A binder for this site on an Aspergillus polymerase nucleotidyl transferase domain-containing protein faces a chemical problem. Oily prolines, leucines and tyrosines lie among charged side chains and loop backbone, so covering the greasy parts risks taking polar groups out of water without giving them new partners.

We follow an 84-residue minibinder, comparing each design with the running best, which begins as the starting sequence. All structures and binding effects here are computed, not measured.

Target sequence: MNTTCLPDDILDAALESAAETLIQCLRTMPELQGAKVAIVGGMAVRHHLKNHRPTSDVDVLLFRPDRPIDYQLMRKQLVSRFSGLFKERAEPLFFKYKRTDNLKNRRKAKKSHLVQVDIIPDYLPPYLPAQAMALEDVDRGHLPFVDPLDLLAYKVHCSSMRSSLDKRNLDAEDAVGLWRTFYGQEYVPLSEEQRDAIASGVDLMAEYSRSCRLRKWRLRQWVNA

Starting binder: MSEELKKEWERLEKEMKELGISEEIIKIFKRYVEFNSKFQKRLLKWLASFIDFYEDDKQRSYNSLSDAGKHLKNFDDGEEYLKL

The two are predicted to dock like this:
């Protein structure tokens, strides 16, 4: 992917620009009235766990509580309406990022880098995050990261579900990292949906992840406390 | 899965077959419907929305369901394309 060509110190700015621009473009689309949004995936992990691992794309959960979104049509309309900012290459959607450090060089100022952006549909997570922000409420300059307890639940779910062993292990490592930020606290209230998602996935996650096997019983105890 | 949810799945499976959705995509939807009780209800609701809501636009139903099935398969296979 073209984002892997960016220096690491520039990649964070590119991801933030892509996420902000995507959300602000979606906000202008009247067919998305009533939609809610949350940043998930590796970008959300990087936000909550500063030195955990690098990431190279933007994942934005987009959903509407009362009526489903036609994601295929919406992606086509996004690219058609904002063709200067977004393009599709086969299936992935890409944001055309222009580096700010190139703006003083006229030849380099014309160059753009492709940042992969993924619009995550409402049927993928095990439940929809209660604290997701209404699309119309996301002001410029603000990034609506998913709550870290929801992200933990989502990573346990993904680690328990996917067929790819490498991806299950990556999701499990993300889950353990997130859980560690809470395990020293005397009390962390989990919602019913958070508890259910973690409890239903933790045993399968531990079967296929070396990093989780030693910790599964502590995570299970934490969920049941 | 409850008898009510099994009956709803059977209805939706029939409709997807009549729309021309591939057996591979129907199989991946079934796997995820059977995986987790909260996930199965929400996925069934989503499927029904695109079958029932666009009853008079079969091409739109086909396009949306085929796209969703492909995305869910790509997520299941561990492609970088969809991440939570």
């Amino acid at each position: 992917m073209n984002t892997t060509c960016l220096p690491d110190d520039i990649l964070d700015a590119a991801l933030e620009s892509a996420a902000e621009t995507l959300i602000q473009c979606l906000r202008t689309m009247p067919e998305l009235q009533g939609a809610k949004v949350a940043i998930v995936g590796g970008m959300a992990v990087r936000h909550h766990l500063k030195n955990h691992r690098p990431t190279s794309d933007v994942d934005v959960l987009l959903f509407r509580p009362d009526r489903p979104i036609d994601y295929q049509l919406m992606r086509k309309q996004l690219v058609s309406r904002f063709s200067g900012l977004f393009k599709e290459r086969a299936e992935p959607l890409f944001f055309k990022y222009k580096r700010t450090d190139n703006l003083k060089n006229r030849r380099k100022a014309k160059k753009s880098h492709l940042v992969q952006v993924d619009i995550i549909p409402d049927y993928l997570p095990p439940y929809l995050p209660a604290q997701a922000m209404a699309l119309e409420d996301v002001d410029r300059g603000h990034l609506p990261f998913v709550d870290p307890l929801d992200l933990l639940a989502y990573k346990v779910h993904c680690s328990s579900m996917r067929s790819s062993l490498d991806k299950r292990n990556l999701d499990a490592e993300d889950a353990v990292g997130l859980w560690r930020t809470f395990y020293g606290q005397e009390y962390v209230p989990l919602s019913e949906e958070q508890r259910d998602a973690i409890a239903s996935g933790v045993d399968l996650m531990a079967e296929y992840s070396r990093s989780c096997r030693l910790r599964k019983w502590r995570l299970r105890q934490w969920v049941n406390a | 899965m409850s008898e009510e949810l099994k009956k709803e799945w059977e209805r939706l499976e029939k409709e997807m077959k009549e729309l021309g959705i591939s057996e591979e995509i129907i199989k991946i939807f079934k796997r995820y419907v059977e995986f987790n009780s909260k996930f199965q209800k929400r996925l069934l609701k989503w499927l029904a929305s695109f079958i029932d809501f666009y009853e008079d636009d079969k091409q739109r139903s086909y396009n949306s369901l085929s796209d969703a099935g492909k995305h869910l398969k790509n997520f299941d296979d561990g492609e970088e394309y969809l991440k939570l």

## Design 1: R42K, F53Y, K70E

Q: Do R42K, F53Y and K70E help or hurt predicted binding?

A: They hurt badly, and no reliable complex emerges. Binder R42 had hydrogen-bonded to the backbone of target D122 and P125, and F53 had touched target R67. Reversing K70's charge plausibly turns its salt bridge with target E91 into repulsion.

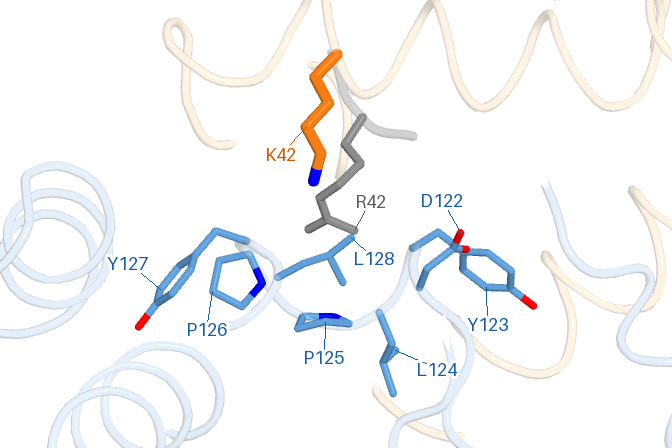
R42K near target D122 and P125, with the old side chain gray, the new one orange and target residues blue. Each close-up shows one of several predicted models, with close polar atoms joined by dashes; a bond that most other predictions lack is treated as absent in the text.

## Design 2: F39Q, S49N

Q: Does the F39Q, S49N variant hold the target more tightly?

A: Seemingly not; its predicted grip loosens. In the binder's third helix, F39 lay against target Y123, L124 and M161, whereas Q39 meets target P126. Binder N49 keeps serine's contact with target P68. Either replacement could be responsible.

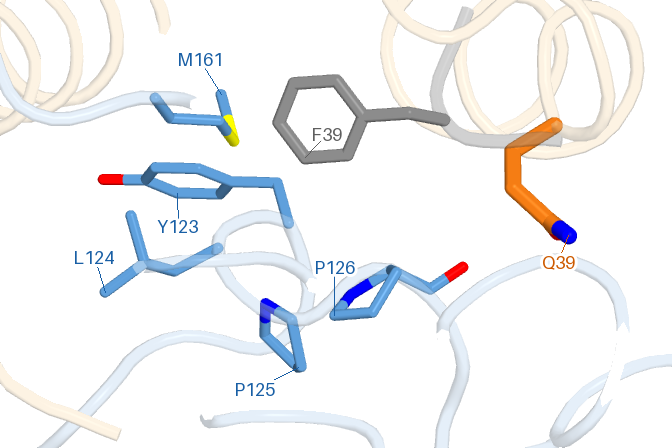
F39Q near target Y123, L124, P126 and M161.

## Design 3: K38R, R42K

Q: True or false: K38R with R42K would outperform the running best.

A: False, it is predicted to underperform. Binder R38 preserves the salt bridge to target D196, but K42 rests against target P126 and Y127 without arginine's backbone hydrogen bonds. Charge alone probably cannot replace arginine's broad hydrogen-bonding head.

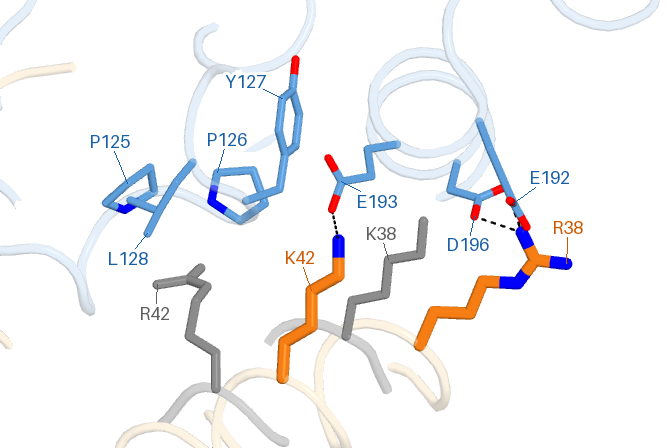
R42K and K38R near target P126, Y127 and D196.

## Design 4: F75I, E80M

Q: With F75I and E80M, is predicted binding increased, decreased or unchanged?

A: Decreased. In the binder's fourth helix, F75 spanned target L124, C158, M161 and R162; the smaller isoleucine reaches only L124. Neutral M80 gives up the salt bridge to target K167. Both losses may matter.

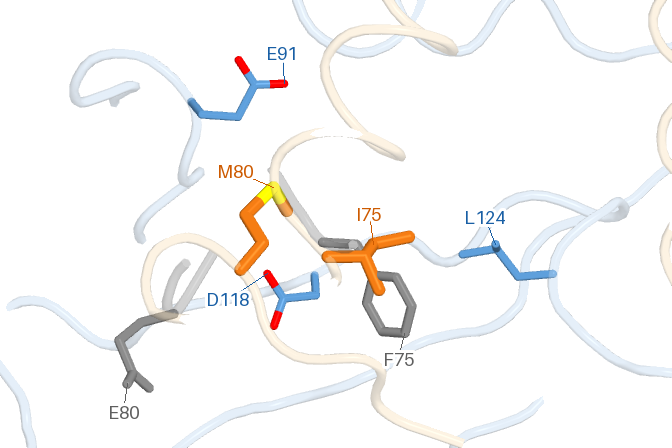
E80M and F75I near target E91, D118 and L124, with the old binder laid onto the new pose.

## Design 5: R42Y, E80R

Q: Is binding expected to gain or suffer from R42Y and E80R?

A: It is expected to suffer greatly, with no dependable pose to inspect. Tyrosine probably cannot reproduce binder R42's hydrogen bonds, and R80 puts a positive charge where glutamate paired with target K167.

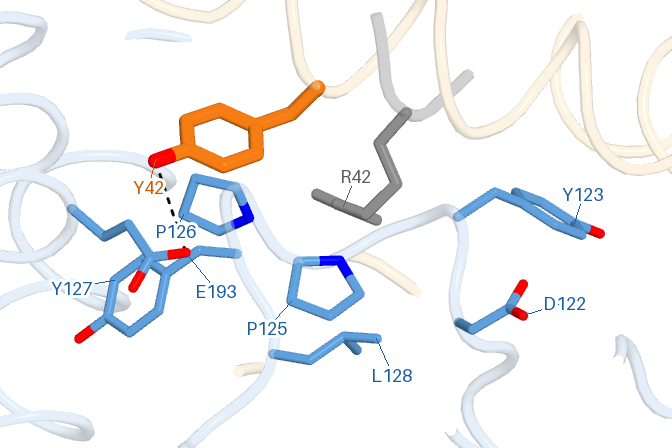
R42Y near target D122, P125 and L128.

## Design 6: F35H, R42M, F75L

Q: Do F35H, R42M and F75L tighten the binder's hold?

A: Seemingly not; the predicted hold is far weaker and the placement uncertain. Binder F35 and F75 both touched target M161, and their replacements are more polar and smaller, respectively. Methionine also lacks R42's hydrogen-bond donors.

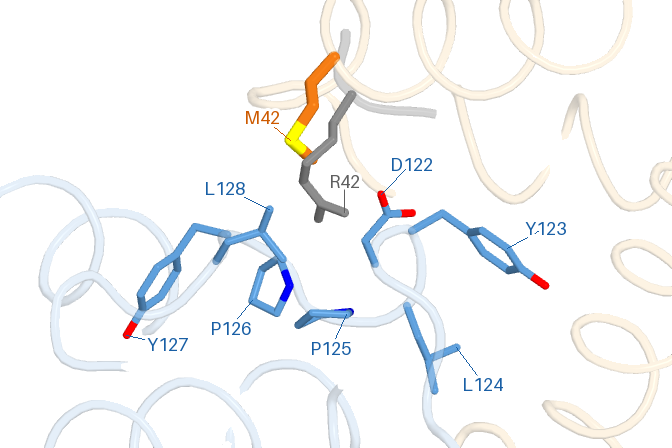
R42M near target D122 and P125, with the variant laid onto the earlier design's pose.

## Design 7: K38N, L43M, L84V

Q: True or false: K38N, L43M and L84V together would beat the running best.

A: False, they are predicted to fall far short, without a trustworthy complex. Binder K38 had paired with target D196, and L43 had touched target Y123. Valine may be too short for the hollow that the terminal L84 filled among target L124, P125, Y154 and C158.

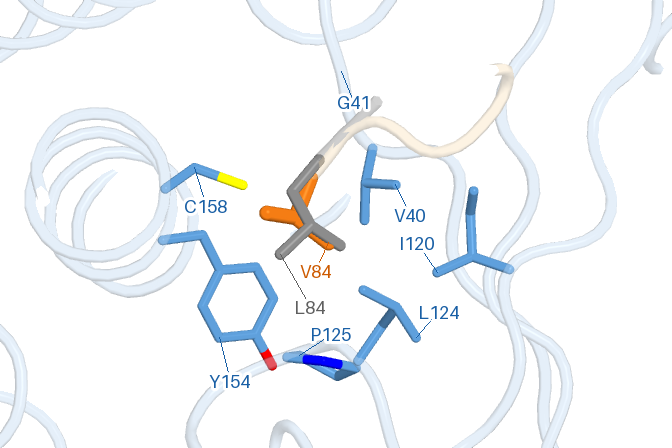
L84V near target L124, P125, Y154 and C158.

## Design 8: K38P, F39Q, F53Y

Q: Do K38P, F39Q and F53Y increase predicted binding, decrease it or leave it unchanged?

A: They increase it greatly, and all are carried into the new running best. Just before the third helix, binder P38 trades a salt bridge for contact with target P126 and H157. Q39 hydrogen-bonds to target H157 and the backbone of target L124, which phenylalanine's ring cannot do. Y53 adds a hydrogen bond to target R67 and contact with target P68.

F39Q also appeared in the weaker design 2, so its value may depend on its neighbors; perhaps proline positions it.

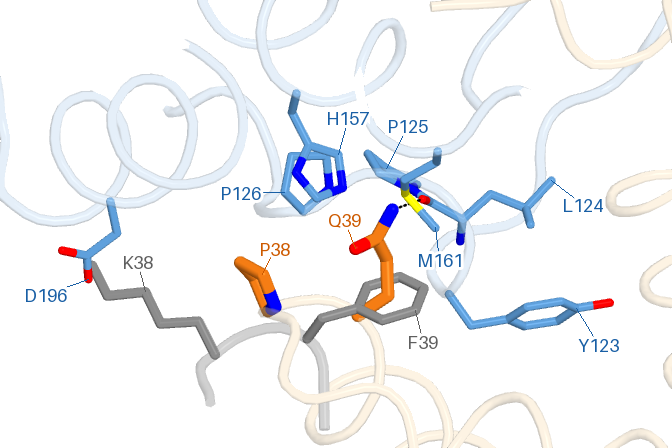
F39Q and K38P near target L124, P126 and H157.

## Design 9: Y32A, L43M, E80K

Q: Do Y32A, L43M and E80K help or hurt modelled binding?

A: They hurt severely, leaving the pose unresolved. Binder Y32 had no stable target contact, E80 only grazed target Q116 and D118, and L43 touched target Y123. These contacts do little to explain so large a drop.

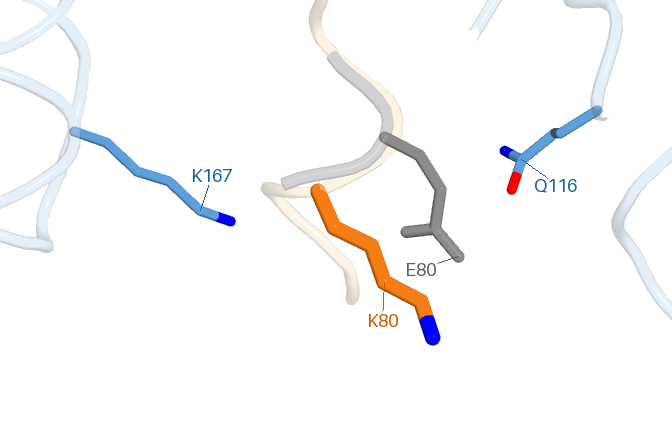
E80K near target Q116 and K167.

## Design 10: H71L, D76E

Q: Does the H71L, D76E variant grip the target more tightly?

A: Seemingly yes; predicted binding improves, and both replacements join the running best. Binder H71 had no lasting contact, while the oilier leucine brushes target P121 and Y123. D76 only skimmed target S163, but E76 hydrogen-bonds to it through the binder's backbone. The fourth helix may simply sit better, though neither replacement is tested alone.

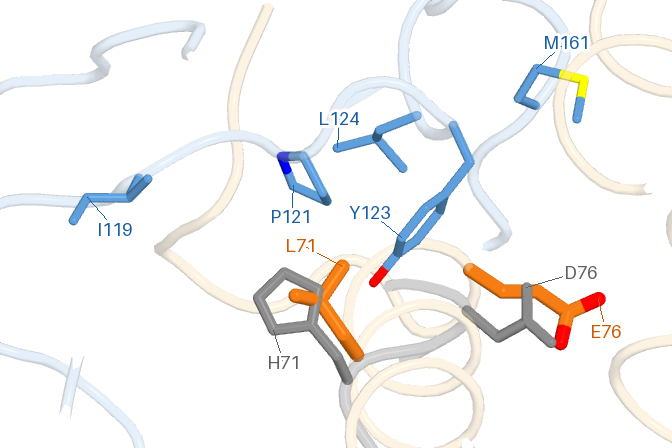
D76E and H71L near target P121, Y123 and M161.

## Design 11: P38E, F75Y

Q: True or false: P38E with F75Y would outperform the running best.

A: False, it is predicted to do far worse. Binder P38 nestled against target P126, D196 and S200, whereas glutamate sits near the like-charged target E193. Y75 loses target C158 and R162, suggesting that its hydroxyl fits poorly.

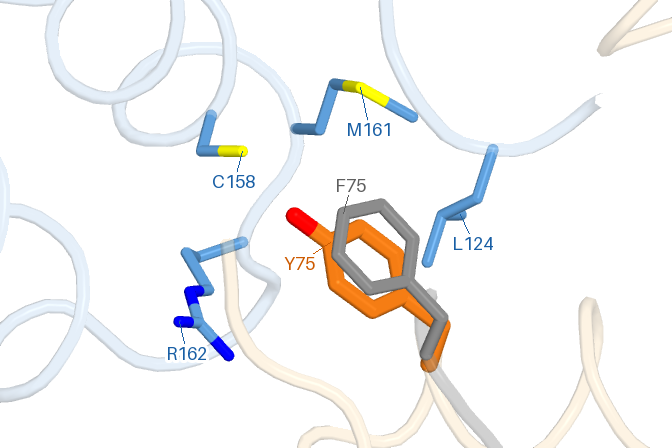
F75Y near target L124, C158, M161 and R162.

## Design 12: Q39F, S49R

Q: How do Q39F and S49R change predicted binding: up, down or not at all?

A: Down. Binder F39 touches target Y123 and L124 but forfeits glutamine's hydrogen bond to the target backbone. R49 leaves target P68 for R67 and bonds to the backbone of target P65. The result fits a preference for glutamine beside P38, without proving it.

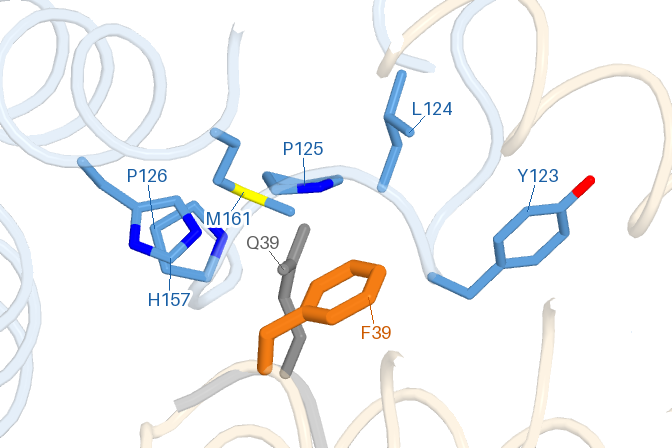
Q39F near target Y123 and L124.

## Design 13: P38K, S64T

Q: Are P38K and S64T expected to help or hurt binding?

A: They are expected to hurt a great deal. Binder K38 regains the salt bridge to target D196 but loses proline's contacts with target P126 and S200, and Y53 leaves target R67 and P68. T64 keeps serine's hydrogen bond to target D70, making the loss of proline the likelier cause.

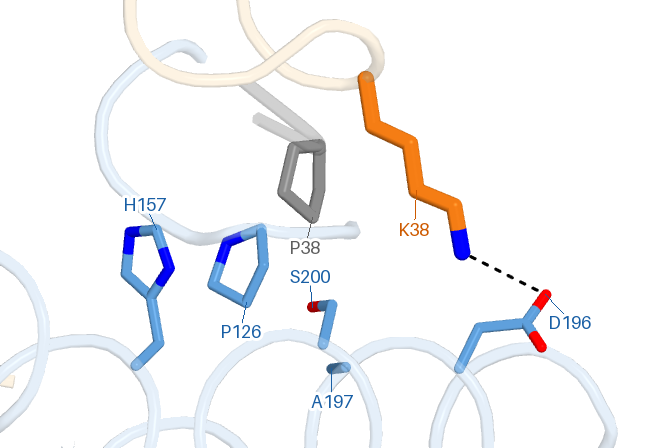
P38K near target P126, D196 and S200.

## Design 14: L43I, S49N, N74K

Q: Does the L43I, S49N, N74K variant hold on more firmly?

A: Seemingly not; its predicted grip loosens sharply. Binder I43 and N49 keep only faint contact with target Y123 and P68, respectively. K74 turns a hydrogen bond with target E91 into a salt bridge, but binder D67 loses its own with target R75. A new charge pair guarantees nothing.

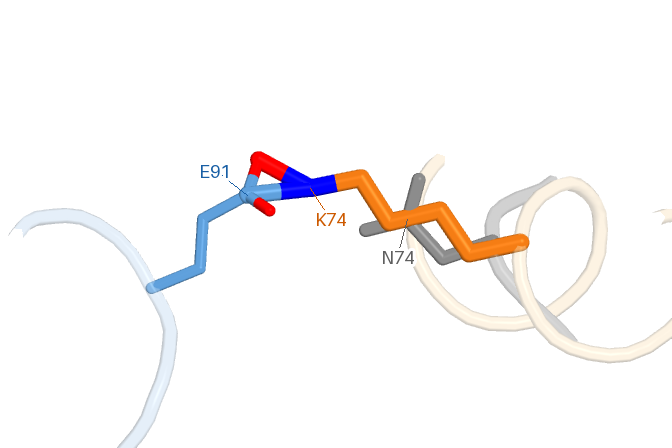
N74K near target E91.

## Design 15: E15I, L43I, Q59E

Q: True or false: E15I, L43I and Q59E together would beat the running best.

A: False, the two are predicted roughly to tie, so the running best stays. Binder positions 15 and 59 make no consistent target contact before or after. I43 again only grazes target Y123, so L43I by itself probably does not explain design 14.

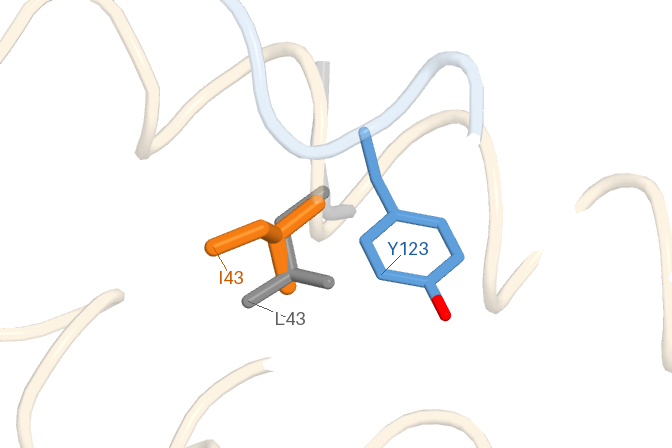
L43I near target Y123.

## Design 16: L43I, E80D, Y81L

Q: With L43I, E80D and Y81L, is predicted binding increased, decreased or unchanged?

A: Greatly decreased. Binder I43 loses target Y123, while D80 keeps the salt bridge to target K167. L81 cannot make tyrosine's hydrogen bond to target E91, and the backbones of binder L82 and K83 release target D118 and D59. Since L43I seemed tolerable in design 15, the tail replacements are the stronger suspects.

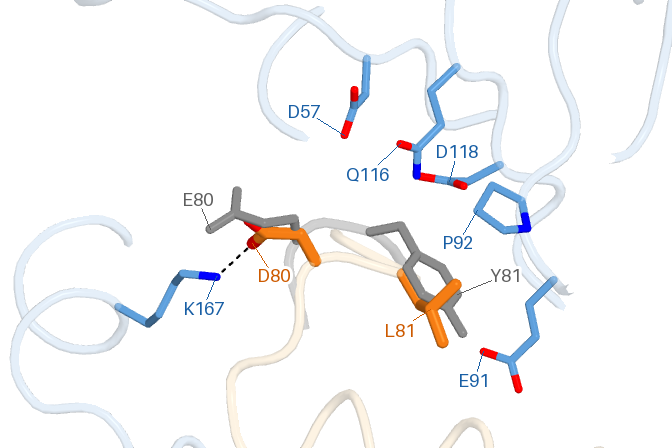
Y81L and E80D near target E91, P92, D118 and K167.

## Design 17: N63Q, L82A

Q: Do N63Q and L82A help or hurt computed binding?

A: They hurt considerably. Binder position 63 only brushes target Q72 either way. L82 leaned on target I120 and hydrogen-bonded through its backbone to target D118; alanine keeps just a trace of the I120 contact. Leucine's bulk probably helps seat the tail.

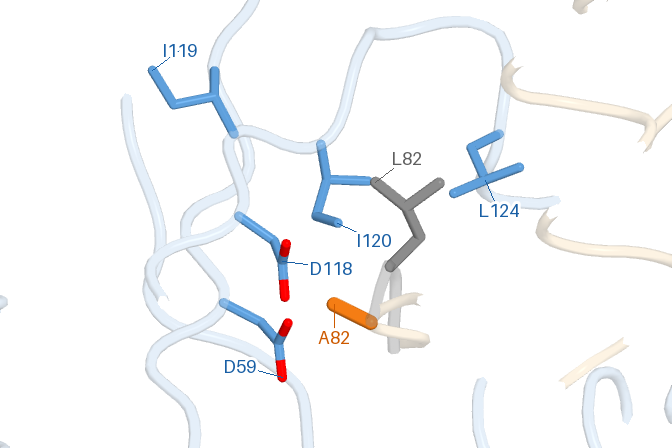
L82A near target D118 and I120.

## Design 18: P38K, W46F

Q: Does the P38K, W46F variant cling more tightly?

A: Seemingly not; predicted binding falls steeply, and no convincing arrangement is found. Binder P38 is removed, as in design 13, and phenylalanine offers less surface than W46, which spanned target Y71 and Y123. Their separate effects are unknown.

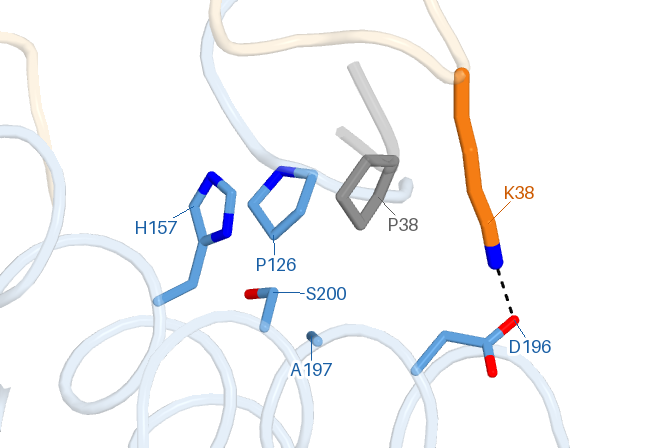
P38K near target P126, D196 and S200.

## What the target wants

The overall best is design 10, which carries K38P, F39Q, F53Y, H71L and D76E. It is predicted to bind far better than the start, with a confidently modelled interface.

Final binder: MSEELKKEWERLEKEMKELGISEEIIKIFKRYVEFNSPQQKRLLKWLASFIDYYEDDKQRSYNSLSDAGKLLKNFEDGEEYLKL

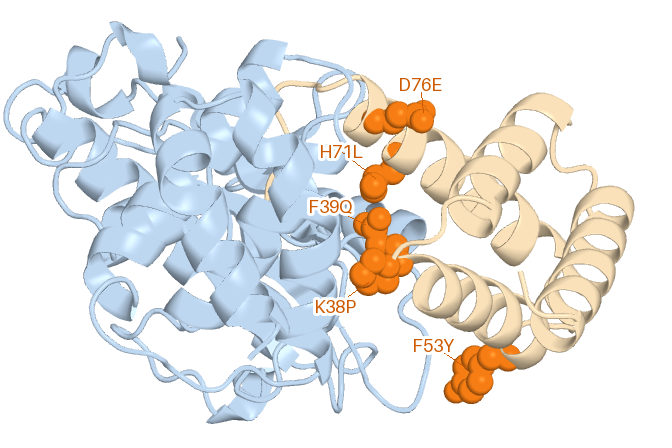
The final complex, with the target pale blue, the binder pale orange and side chains that differ from the start as orange spheres.

Replacements always came in groups, so each preference is an inference. Along the target's loop from D122 to L128, the predictions favor binder P38 for close nonpolar contact, with Q39 and R42 hydrogen-bonding to the target backbone.

They also favor ample hydrophobic side chains: binder W46 against target Y71 and Y123, F75 against target L124, C158 and M161, L82 against target I120, and L84 among target P125, Y154 and C158. Around these, the best design places Y53 by target R67 and P68, L71 near target Y123, E76 at target S163, acidic E80 by target K167, and Y81's hydroxyl at target E91.

The predictions argue against replacing binder R42 or F75, shrinking the tail's leucines, exchanging P38 for a charged residue, or putting a positive charge at position 80.